# Reading a minibinder interface on an Actinoallomurus STAS domain protein

An aspartate stands out at this site: a negative charge at the end of a largely hydrophobic helical face. It belongs to the target, a STAS domain-containing protein from Actinoallomurus, paired here with an 89-residue minibinder. All structures and binding changes below are computed predictions, with nothing measured at the bench.

Target sequence: MVHPIPSALPTWQTSRYVVATMPVEIDISNAYDIRAQLFHLLDEGGAGAAPLIVDLTDTRFCDSTAVSALLNARTRATALGRRLYAVVNPRGSVRRIFDITALPVLIQTFDDLGSAIALAVVTALDETNDDGGDGSHEGDDAPRPPAGTHDDA

Starting binder: SRRERLEKIVERLYEDLGDERAKNAAAFVLIYYSFRDFFRESNGSISLEDAEEYAREFAEENPYFSPEFLRRILEYLFRLFKRRAEEER

The two are predicted to dock like this:
Amino acid sequence: MVHPIPSALPTWQTSRYVVATMPVEIDISNAYDIRAQLFHLLDEGGAGAAPLIVDLTDTRFCDSTAVSALLNARTRATALGRRLYAVVNPRGSVRRIFDITALPVLIQTFDDLGSAIALAVVTALDETNDDGGDGSHEGDDAPRPPAGTHDDA
Amino acid sequence: SRRERLEKIVERLYEDLGDERAKNAAAFVLIYYSFRDFFRESNGSISLEDAEEYAREFAEENPYFSPEFLRRILEYLFRLFKRRAEEER
């Protein structure tokens, strides 16, 4: 009955998103450690930082302690003003748990990692290019007259 | 231009994700900007019901994604764009 030493969640990132890969099983034996690692990742970024994407694509088991850890992470992300996304295999038992517990109501949930990354990228670009019309231009060379990027189609 | 910007986003997605995931991501980029244009043209006055109608129409023209998935995404984008509009007041 020696519990394994908790390991760091695999993570990778770009300037526009951070991906944390969840283990195959999340239960009471690792949920507190996972929550702490998610909090650490969220705290590193602060407000306005890139979203944290919790990738549960390969997770096959998730119990109530896992749900609680995810809800706690969502609460933390909201308090920080940071976005949190989840990715869940649409055909697995974890998706069923998400649906039963209504997690997708509280956490933006995707069927695949590509969609989550796409949302992260476009929302980041809009925020950095959120111009409110203050003299934006349609590119580096665009002429001036219209209220720029929003009229550009 | 917007077209050049979208092309750069799509190119980066293909580099980062590979062909299969990048197709889904690229399609999502189109959904995002298409709905942003719709929202902006309404001067932010659309309702959630209008967004759901938009999702239904988009799904008919783009059967690649399921209607249920599009509805969830457009509801999220609706809330996002409404929040942004309120902050700009």
């Amino acid at each position: 009955m020696v519990h394994p030493i908790p390991s760091a969640l695999p993570t990778w990132q770009t300037s526009r998103y951070v991906v944390a890969t969840m283990p195959v099983e999340i239960d009471i034996s690792n949920a507190y450690d996972i929550r702490a690692q998610l909090f650490h990742l969220l705290d590193e970024g602060g407000a306005g930082a890139a979203p944290l994407i919790v990738d549960l694509t390969d997770t096959r088991f998730c119990d109530s302690t896992a749900v609680s850890a995810l809800l706690n992470a969502r609460t933390r992300a909201t308090a920080l003003g940071r976005r949190l996304y989840a990715v869940v295999n649409p055909r697995g038992s974890v998706r069923r748990i998400f649906d039963i517990t209504a997690l997708p109501v509280l956490i933006q949930t995707f069927d695949d990692l590509g969609s989550a990354i796409a949302l992260a990228v476009v929302t980041a670009l809009d925020e950095t290019n959120d111009d409110g019309g203050d003299g934006s231009h349609e590119g580096d060379d665009a002429p001036r007259p219209p209220a720029g990027t929003h009229d550009d189609a | 231009s917007r077209r050049e910007r979208l092309e750069k986003i799509v190119e980066r997605l293909y580099e980062d994700l590979g062909d299969e995931r990048a197709k889904n991501a690229a399609a999502f980029v189109l959904i995002y900007y298409s709905f942003r244009d719709f929202f902006r043209e309404s001067n932010g006055s659309i309702s959630l019901e209008d967004a759901e109608e938009y999702a239904r129409e988009f799904a008919e023209e783009n059967p690649y994604f399921s209607p249920e998935f599009l509805r969830r995404i457009l509801e999220y984008l609706f809330r996002l764009f409404k929040r942004r509009a309120e902050e700009e007041r």

At the start, binder helix 2 lies along that face, with Ala25 on target Gly114, Phe28 on Ala118 and its neighbours, and Val29, Tyr32 and Tyr33 around Val122. The aspartate, target Asp126, accepts a hydrogen bond from binder Tyr32 and forms salt bridges with Arg36 and Arg84. Each variant is made from the best design so far, which I call the baseline.

## 1. A25W and V29L

Both swaps are in binder helix 2, where Ala25 rests on target Gly114 and Val29 on target Val122. Predicted affinity for the pair goes sharply down.

The variant has no reliable placement on the target. Alanine against glycine suggests a close approach with no room for tryptophan, although the leucine could also contribute. Neither swap is kept.

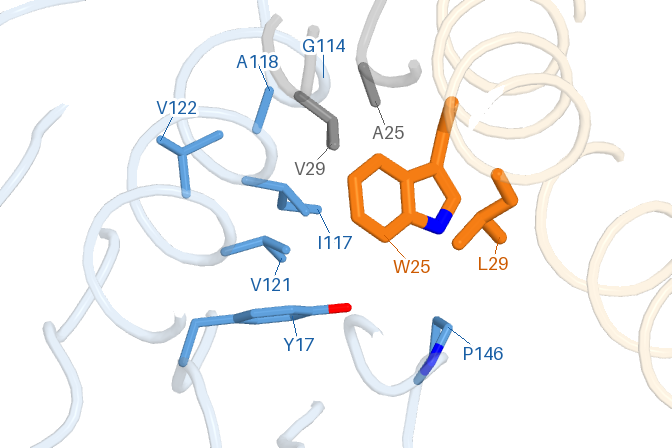
A25W and V29L near target Gly114, Ala118 and Val122, with old side chains in gray, new ones in orange and target residues in blue. Only one of the repeated predictions is pictured each time, with dashes for its possible hydrogen bonds; a bond that most other predictions lack is treated as absent in the text.

## 2. R21L

Arg21, in binder helix 2, only grazes target Leu113 and Gly114. Introduce R21L and what you get is an improvement in predicted binding.

Leu21 packs against both residues, probably because a compact hydrocarbon suits this nonpolar patch better than a charged group. The binder also shifts: its Val29 gains target Ala118, while its Tyr32, Ile73 and Arg84 let go of Thr123, Phe110 and Asp126, respectively. This becomes the baseline.

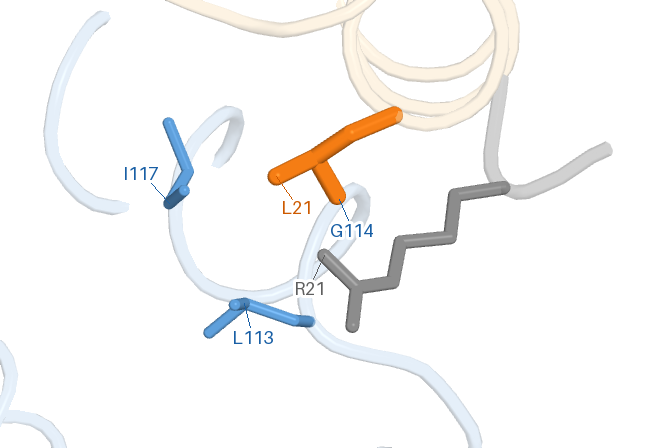
R21L beside target Leu113, Gly114 and Ile117.

## 3. S34E

Further along binder helix 2, Ser34 brushes target Arg144. Adding S34E to the binder should make binding much weaker.

You might expect a salt bridge, but Glu34 finds no lasting partner. The binder moves, regaining the bridge from its Arg84 to target Asp126 but pulling Leu17 off target Trp12 and Val29 off Ala118. That lost packing may be the cost, and Ser34 stays.

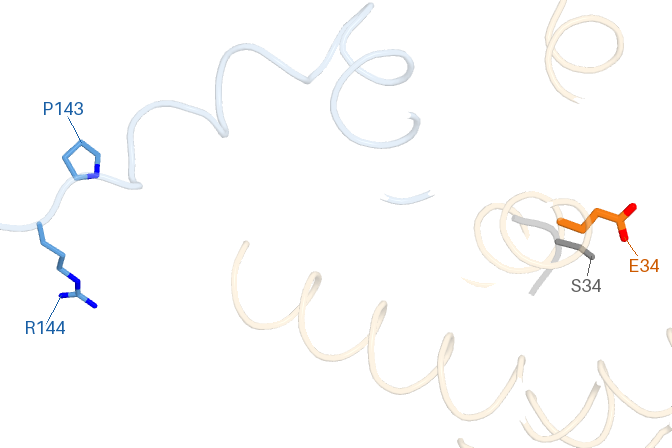
S34E near target Pro143 and Arg144.

## 4. L17F

Leu17 sits in the binder loop before helix 2, nestled against target Trp12 and Ile117. Against the baseline, the L17F variant loses heavily on predicted affinity.

No convincing complex emerges. Phenylalanine is still hydrophobic, so I suspect shape: a rigid, flat ring may not fit where leucine's forked tip does.

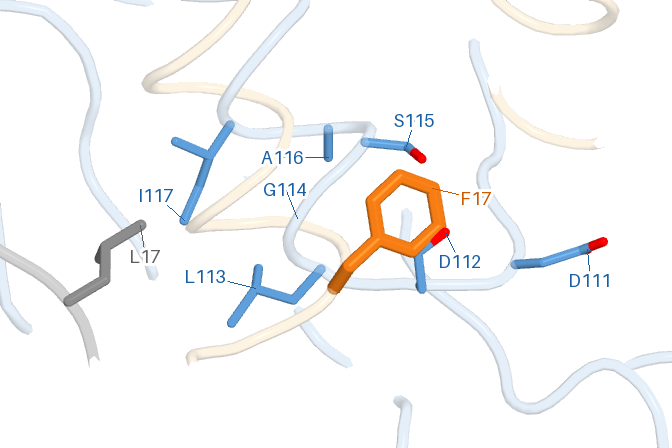
L17F laid onto the earlier design's pose, near target Leu113, Gly114 and Ile117.

## 5. L13Y

Leu13, in binder helix 1, makes glancing contact with target Ile117 and Val121. If L13Y is introduced, the computed verdict for binding is severe impairment.

The docking becomes too uncertain to read contacts from. One possibility is that tyrosine pushes its hydroxyl into nonpolar surroundings without a hydrogen-bond partner. The baseline keeps leucine.

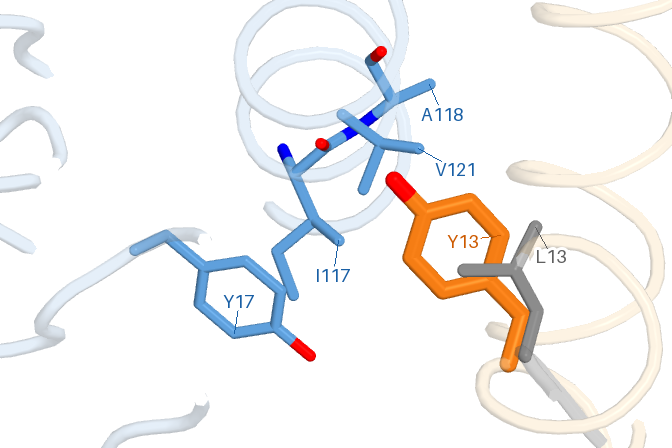
L13Y overlaid on the earlier pose, with target Tyr17, Ile117, Ala118 and Val121.

## 6. F28Y

Binder Phe28 reaches from the middle of helix 2 to target Phe110, Ser115, Ala118 and Leu119. With F28Y, modelled affinity is flagged as far lower.

A single added hydroxyl leaves the binder without a dependable pose. The ring's surroundings are probably too snug and hydrophobic for an oxygen that must shed its water to enter.

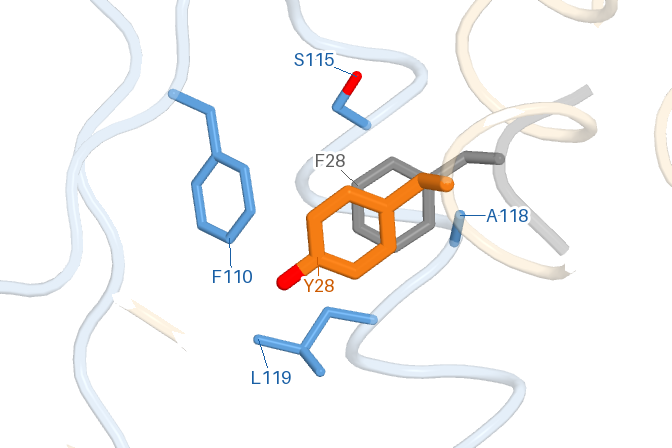
F28Y among target Phe110, Ser115, Ala118 and Leu119.

## 7. D16L and L17I

Asp16 ends binder helix 1 and skims target Thr14 and Tyr17, while the adjacent Leu17 lies against target Trp12 and Ile117. Make D16L and L17I together and you get a steep decline in predicted binding.

There is no trustworthy arrangement to inspect. Isoleucine branches closer to the backbone than leucine and may spoil the loop's fit, but its effect cannot be separated from that of D16L. Both are dropped.

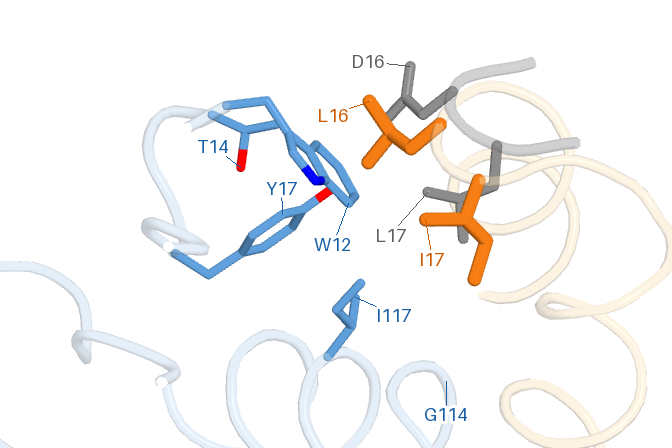
D16L and L17I near target Trp12, Thr14, Tyr17 and Ile117.

## 8. D16A

Here binder Asp16, with its faint contact to target Thr14 and Tyr17, changes alone. D16A is expected to leave binding about the same.

Ala16 has no persistent target contact. As the binder shifts, its Tyr32, Phe69 and Ile73 pick up target Thr123, Asp111 and Phe110, respectively, and its Val29 loses Ala118. The carboxylate seems dispensable, but removing it offers no clear benefit, so the baseline stands.

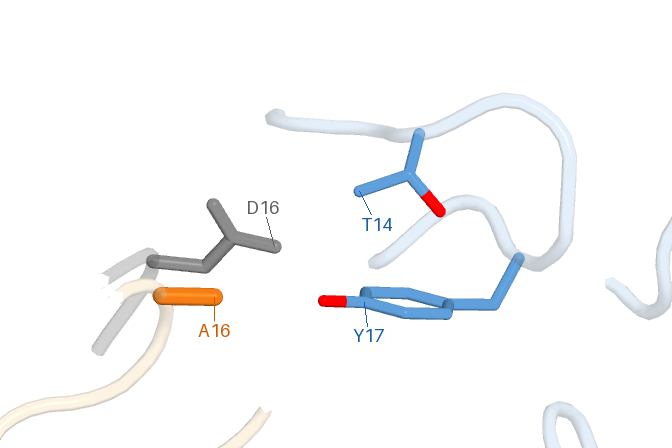
D16A beside target Thr14 and Tyr17.

## 9. N43G and F69K

Asn43 lies in a binder loop with no regular target partner, and Phe69, in helix 4, lightly touches target Asp112 and Ser115. Compared with the baseline, the variant carrying N43G and F69K wins on predicted affinity.

The pose adjusts and Lys69 forms a salt bridge with target Asp112, while Gly43 remains unengaged. Offering an acid a positive partner is the tempting explanation, but glycine could also help the loop turn, and neither swap is tested alone. Both join R21L in the baseline.

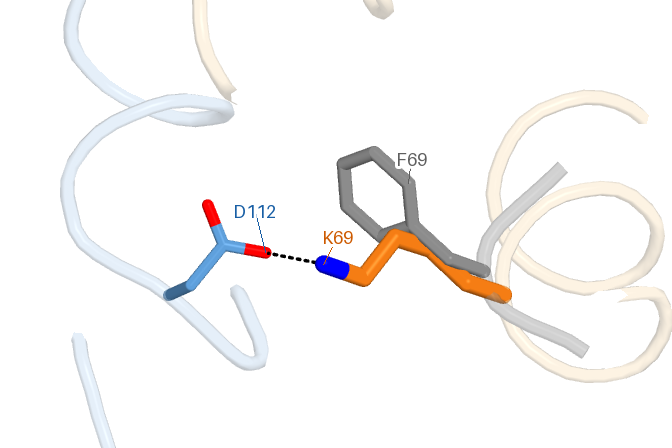
F69K and target Asp112, with the old binder laid onto the new pose.

## 10. Y33T

Tyr33, in binder helix 2, leans on target Val122. If Y33T goes in, the prediction is badly impaired binding.

The binder no longer settles into a credible position. Threonine probably cannot cover the valine as the large ring does, and its beta branching is less comfortable in a helix. Tyr33 stays.

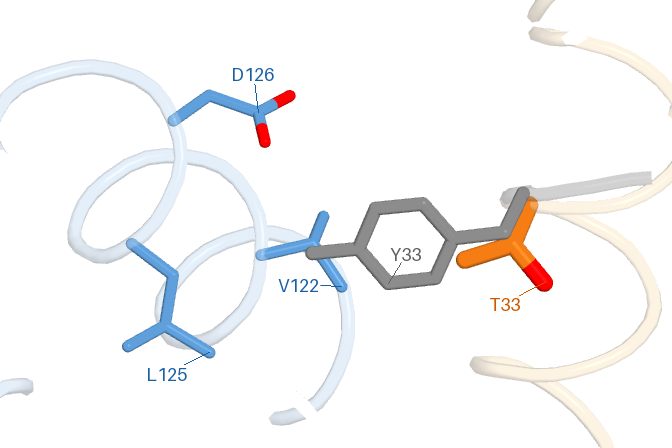
Y33T placed on the earlier pose, near target Val122, Leu125 and Asp126.

## 11. E75R

Glu75, in binder helix 4, has no consistent contact with the target. Predicted affinity for E75R comes out essentially flat.

The pose moves, but Arg75 finds no partner either. Even a charge reversal seems to matter little at this position outside the interface, and it is not carried forward.

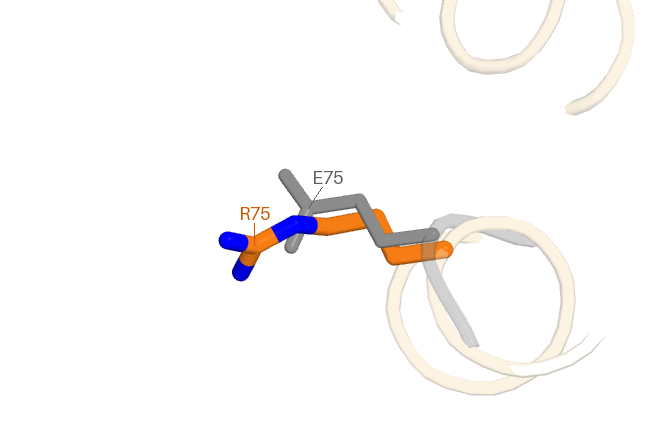
E75R with the old binder laid onto the new pose and no target residue close enough to draw.

## 12. R5K

Arg5, early in binder helix 1, just reaches target Asn129. Introduce R5K and you get no real shift in computed binding.

With the binder repositioned, Lys5 grazes target Asp130 instead. The swap preserves the charge and trades one marginal contact for another, which plausibly explains the tie. Arg5 is retained.

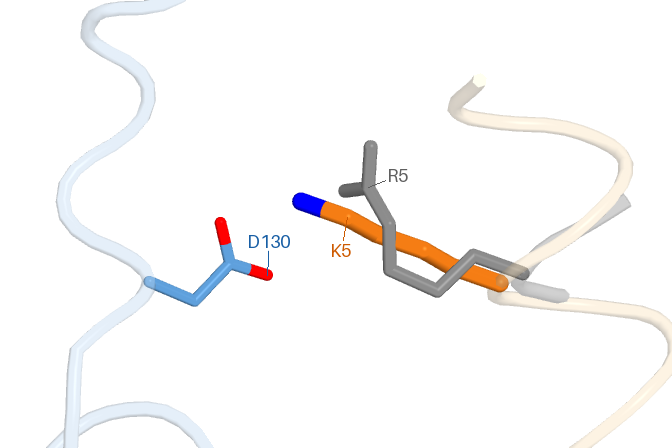
R5K near target Asp130, with the old binder superimposed on the new pose.

## 13. L13M

Back in binder helix 1, Leu13 still only skims target Ile117 and Val121. Adding L13M is predicted to make binding far weaker.

Met13 actually packs against target Ala118 and Val121, but the pose shifts and binder Val29 loses Ala118. That loss, or the cost of ordering a flexible methionine, may contribute, though the contacts don't explain so large a drop. The swap is discarded.

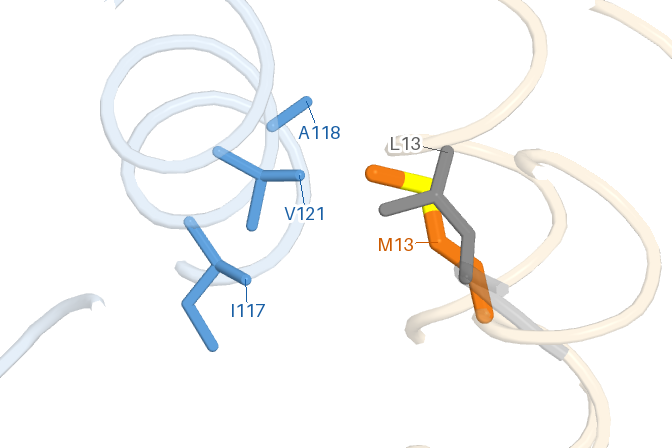
L13M beside target Ile117, Ala118 and Val121.

## 14. L13F

The same binder Leu13, at the fringe of target Ile117 and Val121, now becomes phenylalanine. Against the baseline, L13F roughly ties on modelled affinity.

Phe13 settles on target Ala118 and Val121, and a shift brings binder Asn24 onto target Asp112 and binder Tyr32 onto Leu119. The extra contacts bring no clear gain, so Leu13 stays. Since a ring is tolerated, the hydroxyl looks like the problem in L13Y, although that variant comes from an earlier baseline.

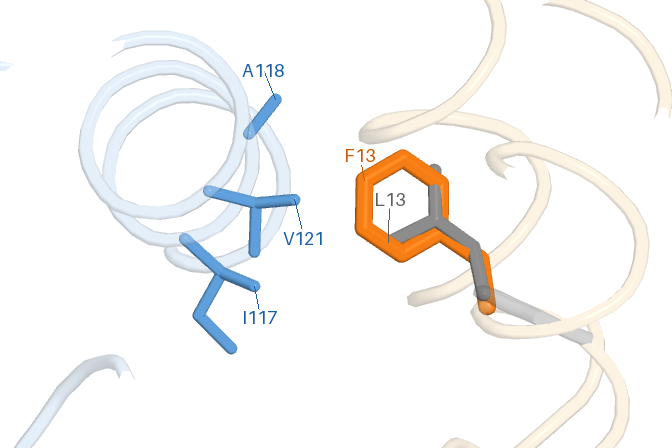
L13F with target Ile117, Ala118 and Val121, the old binder overlaid on the new pose.

## 15. D16P and R84K

Binder Asp16 brushes target Thr14 and Tyr17, and in the current baseline Arg84, in helix 4, forms a salt bridge with target Asp126. If D16P and R84K are introduced, the predicted verdict is a major loss of binding.

No well-defined complex results. Proline may distort the end of helix 1 next to Leu17, and lysine may lack the reach to hold the bridge. Either or both could be responsible, and neither is kept.

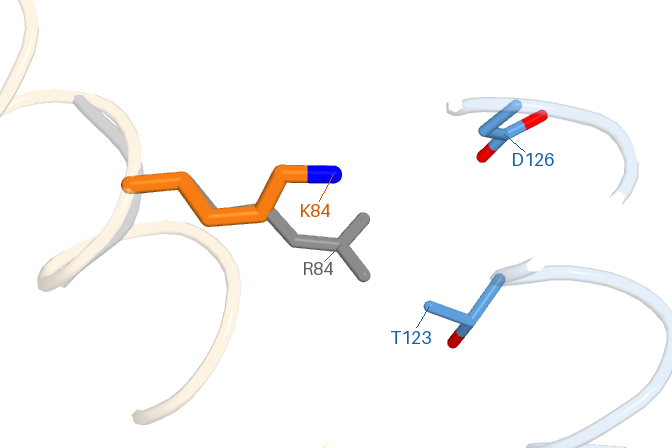
R84K laid onto the earlier pose, beside target Thr123 and Asp126.

## 16. L21F

Leu21, in binder helix 2, currently rests against target Leu113. For L21F, expected affinity is down by a wide margin.

Phe21 makes no sustained target contact, and the displaced binder lifts its Leu17 off target Trp12 and its Val29 off Ala118. With leucine ahead of both arginine and phenylalanine, this spot appears to prefer a moderately sized aliphatic group.

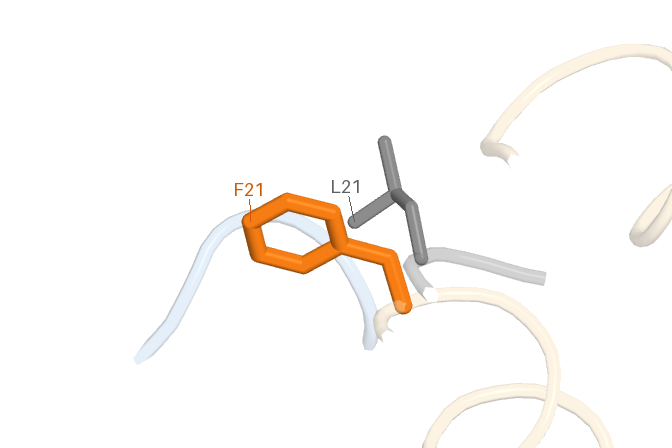
L21F with the old binder overlaid on the new pose and no target residue near enough to show.

## 17. Y76F

Tyr76, in binder helix 4, lies against target Gln108 and Leu119 and hydrogen-bonds to that glutamine. Introduce Y76F and you get better predicted binding.

The hydrogen bond goes, but in the adjusted pose Phe76 keeps both packing partners and adds target Phe110. A hydrogen bond that competes with water can be worth little, so better seating of the ring may outweigh it. The swap is kept.

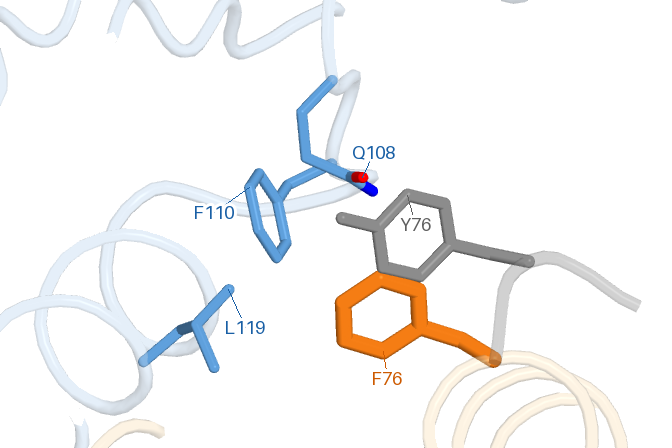
Y76F against target Gln108, Phe110 and Leu119.

## What this target wants from a binder

The best design is variant 17, which carries R21L, N43G, F69K and Y76F. Its predicted binding is far better than that of the starting design, and its interface is modelled with confidence.

Final binder: SRRERLEKIVERLYEDLGDELAKNAAAFVLIYYSFRDFFRESGGSISLEDAEEYAREFAEENPYFSPEKLRRILEFLFRLFKRRAEEER

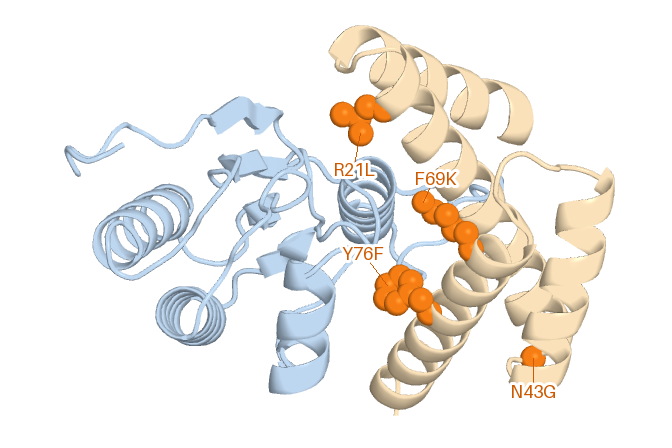
The whole final complex, with the target in pale blue, the binder in pale orange and side chains that differ from the start as orange spheres.

The predictions favor a closely fitted hydrophobic centre. Binder Leu17 and Leu21 share target Trp12 and Ile117, with Leu21 also covering Leu113 and Gly114. Along binder helix 2, the small Ala25 meets target Gly114, Phe28 covers Ser115, Ala118 and Leu119, and Val29, Tyr32 and Tyr33 gather around Val122. On the flanks, binder Ile9 rests on target Leu125, and Phe76 on Gln108, Phe110 and Leu119.

Around that centre, the favored design answers the target's acids with positive charges. Binder Lys69 pairs with target Asp112, Arg72 with Asp111, Arg36 and Arg40 with Asp131, and Arg36 and Arg84 with Asp126, which also keeps its hydrogen bond from binder Tyr32. None of these pairings is tested by a single swap, so their individual worth is uncertain.

The predictions favor leucine over phenylalanine at binder positions 17 and 21, and phenylalanine over tyrosine at 28 and 76. They argue against tyrosine or methionine at 13, threonine at 33 and glutamate at 34. Extra bulk at 25 and 29 fares badly as a pair, as do D16L with L17I and D16P with R84K. Judge each swap by the whole modelled interface, because a side chain can gain contacts of its own while the design as a whole loses ground.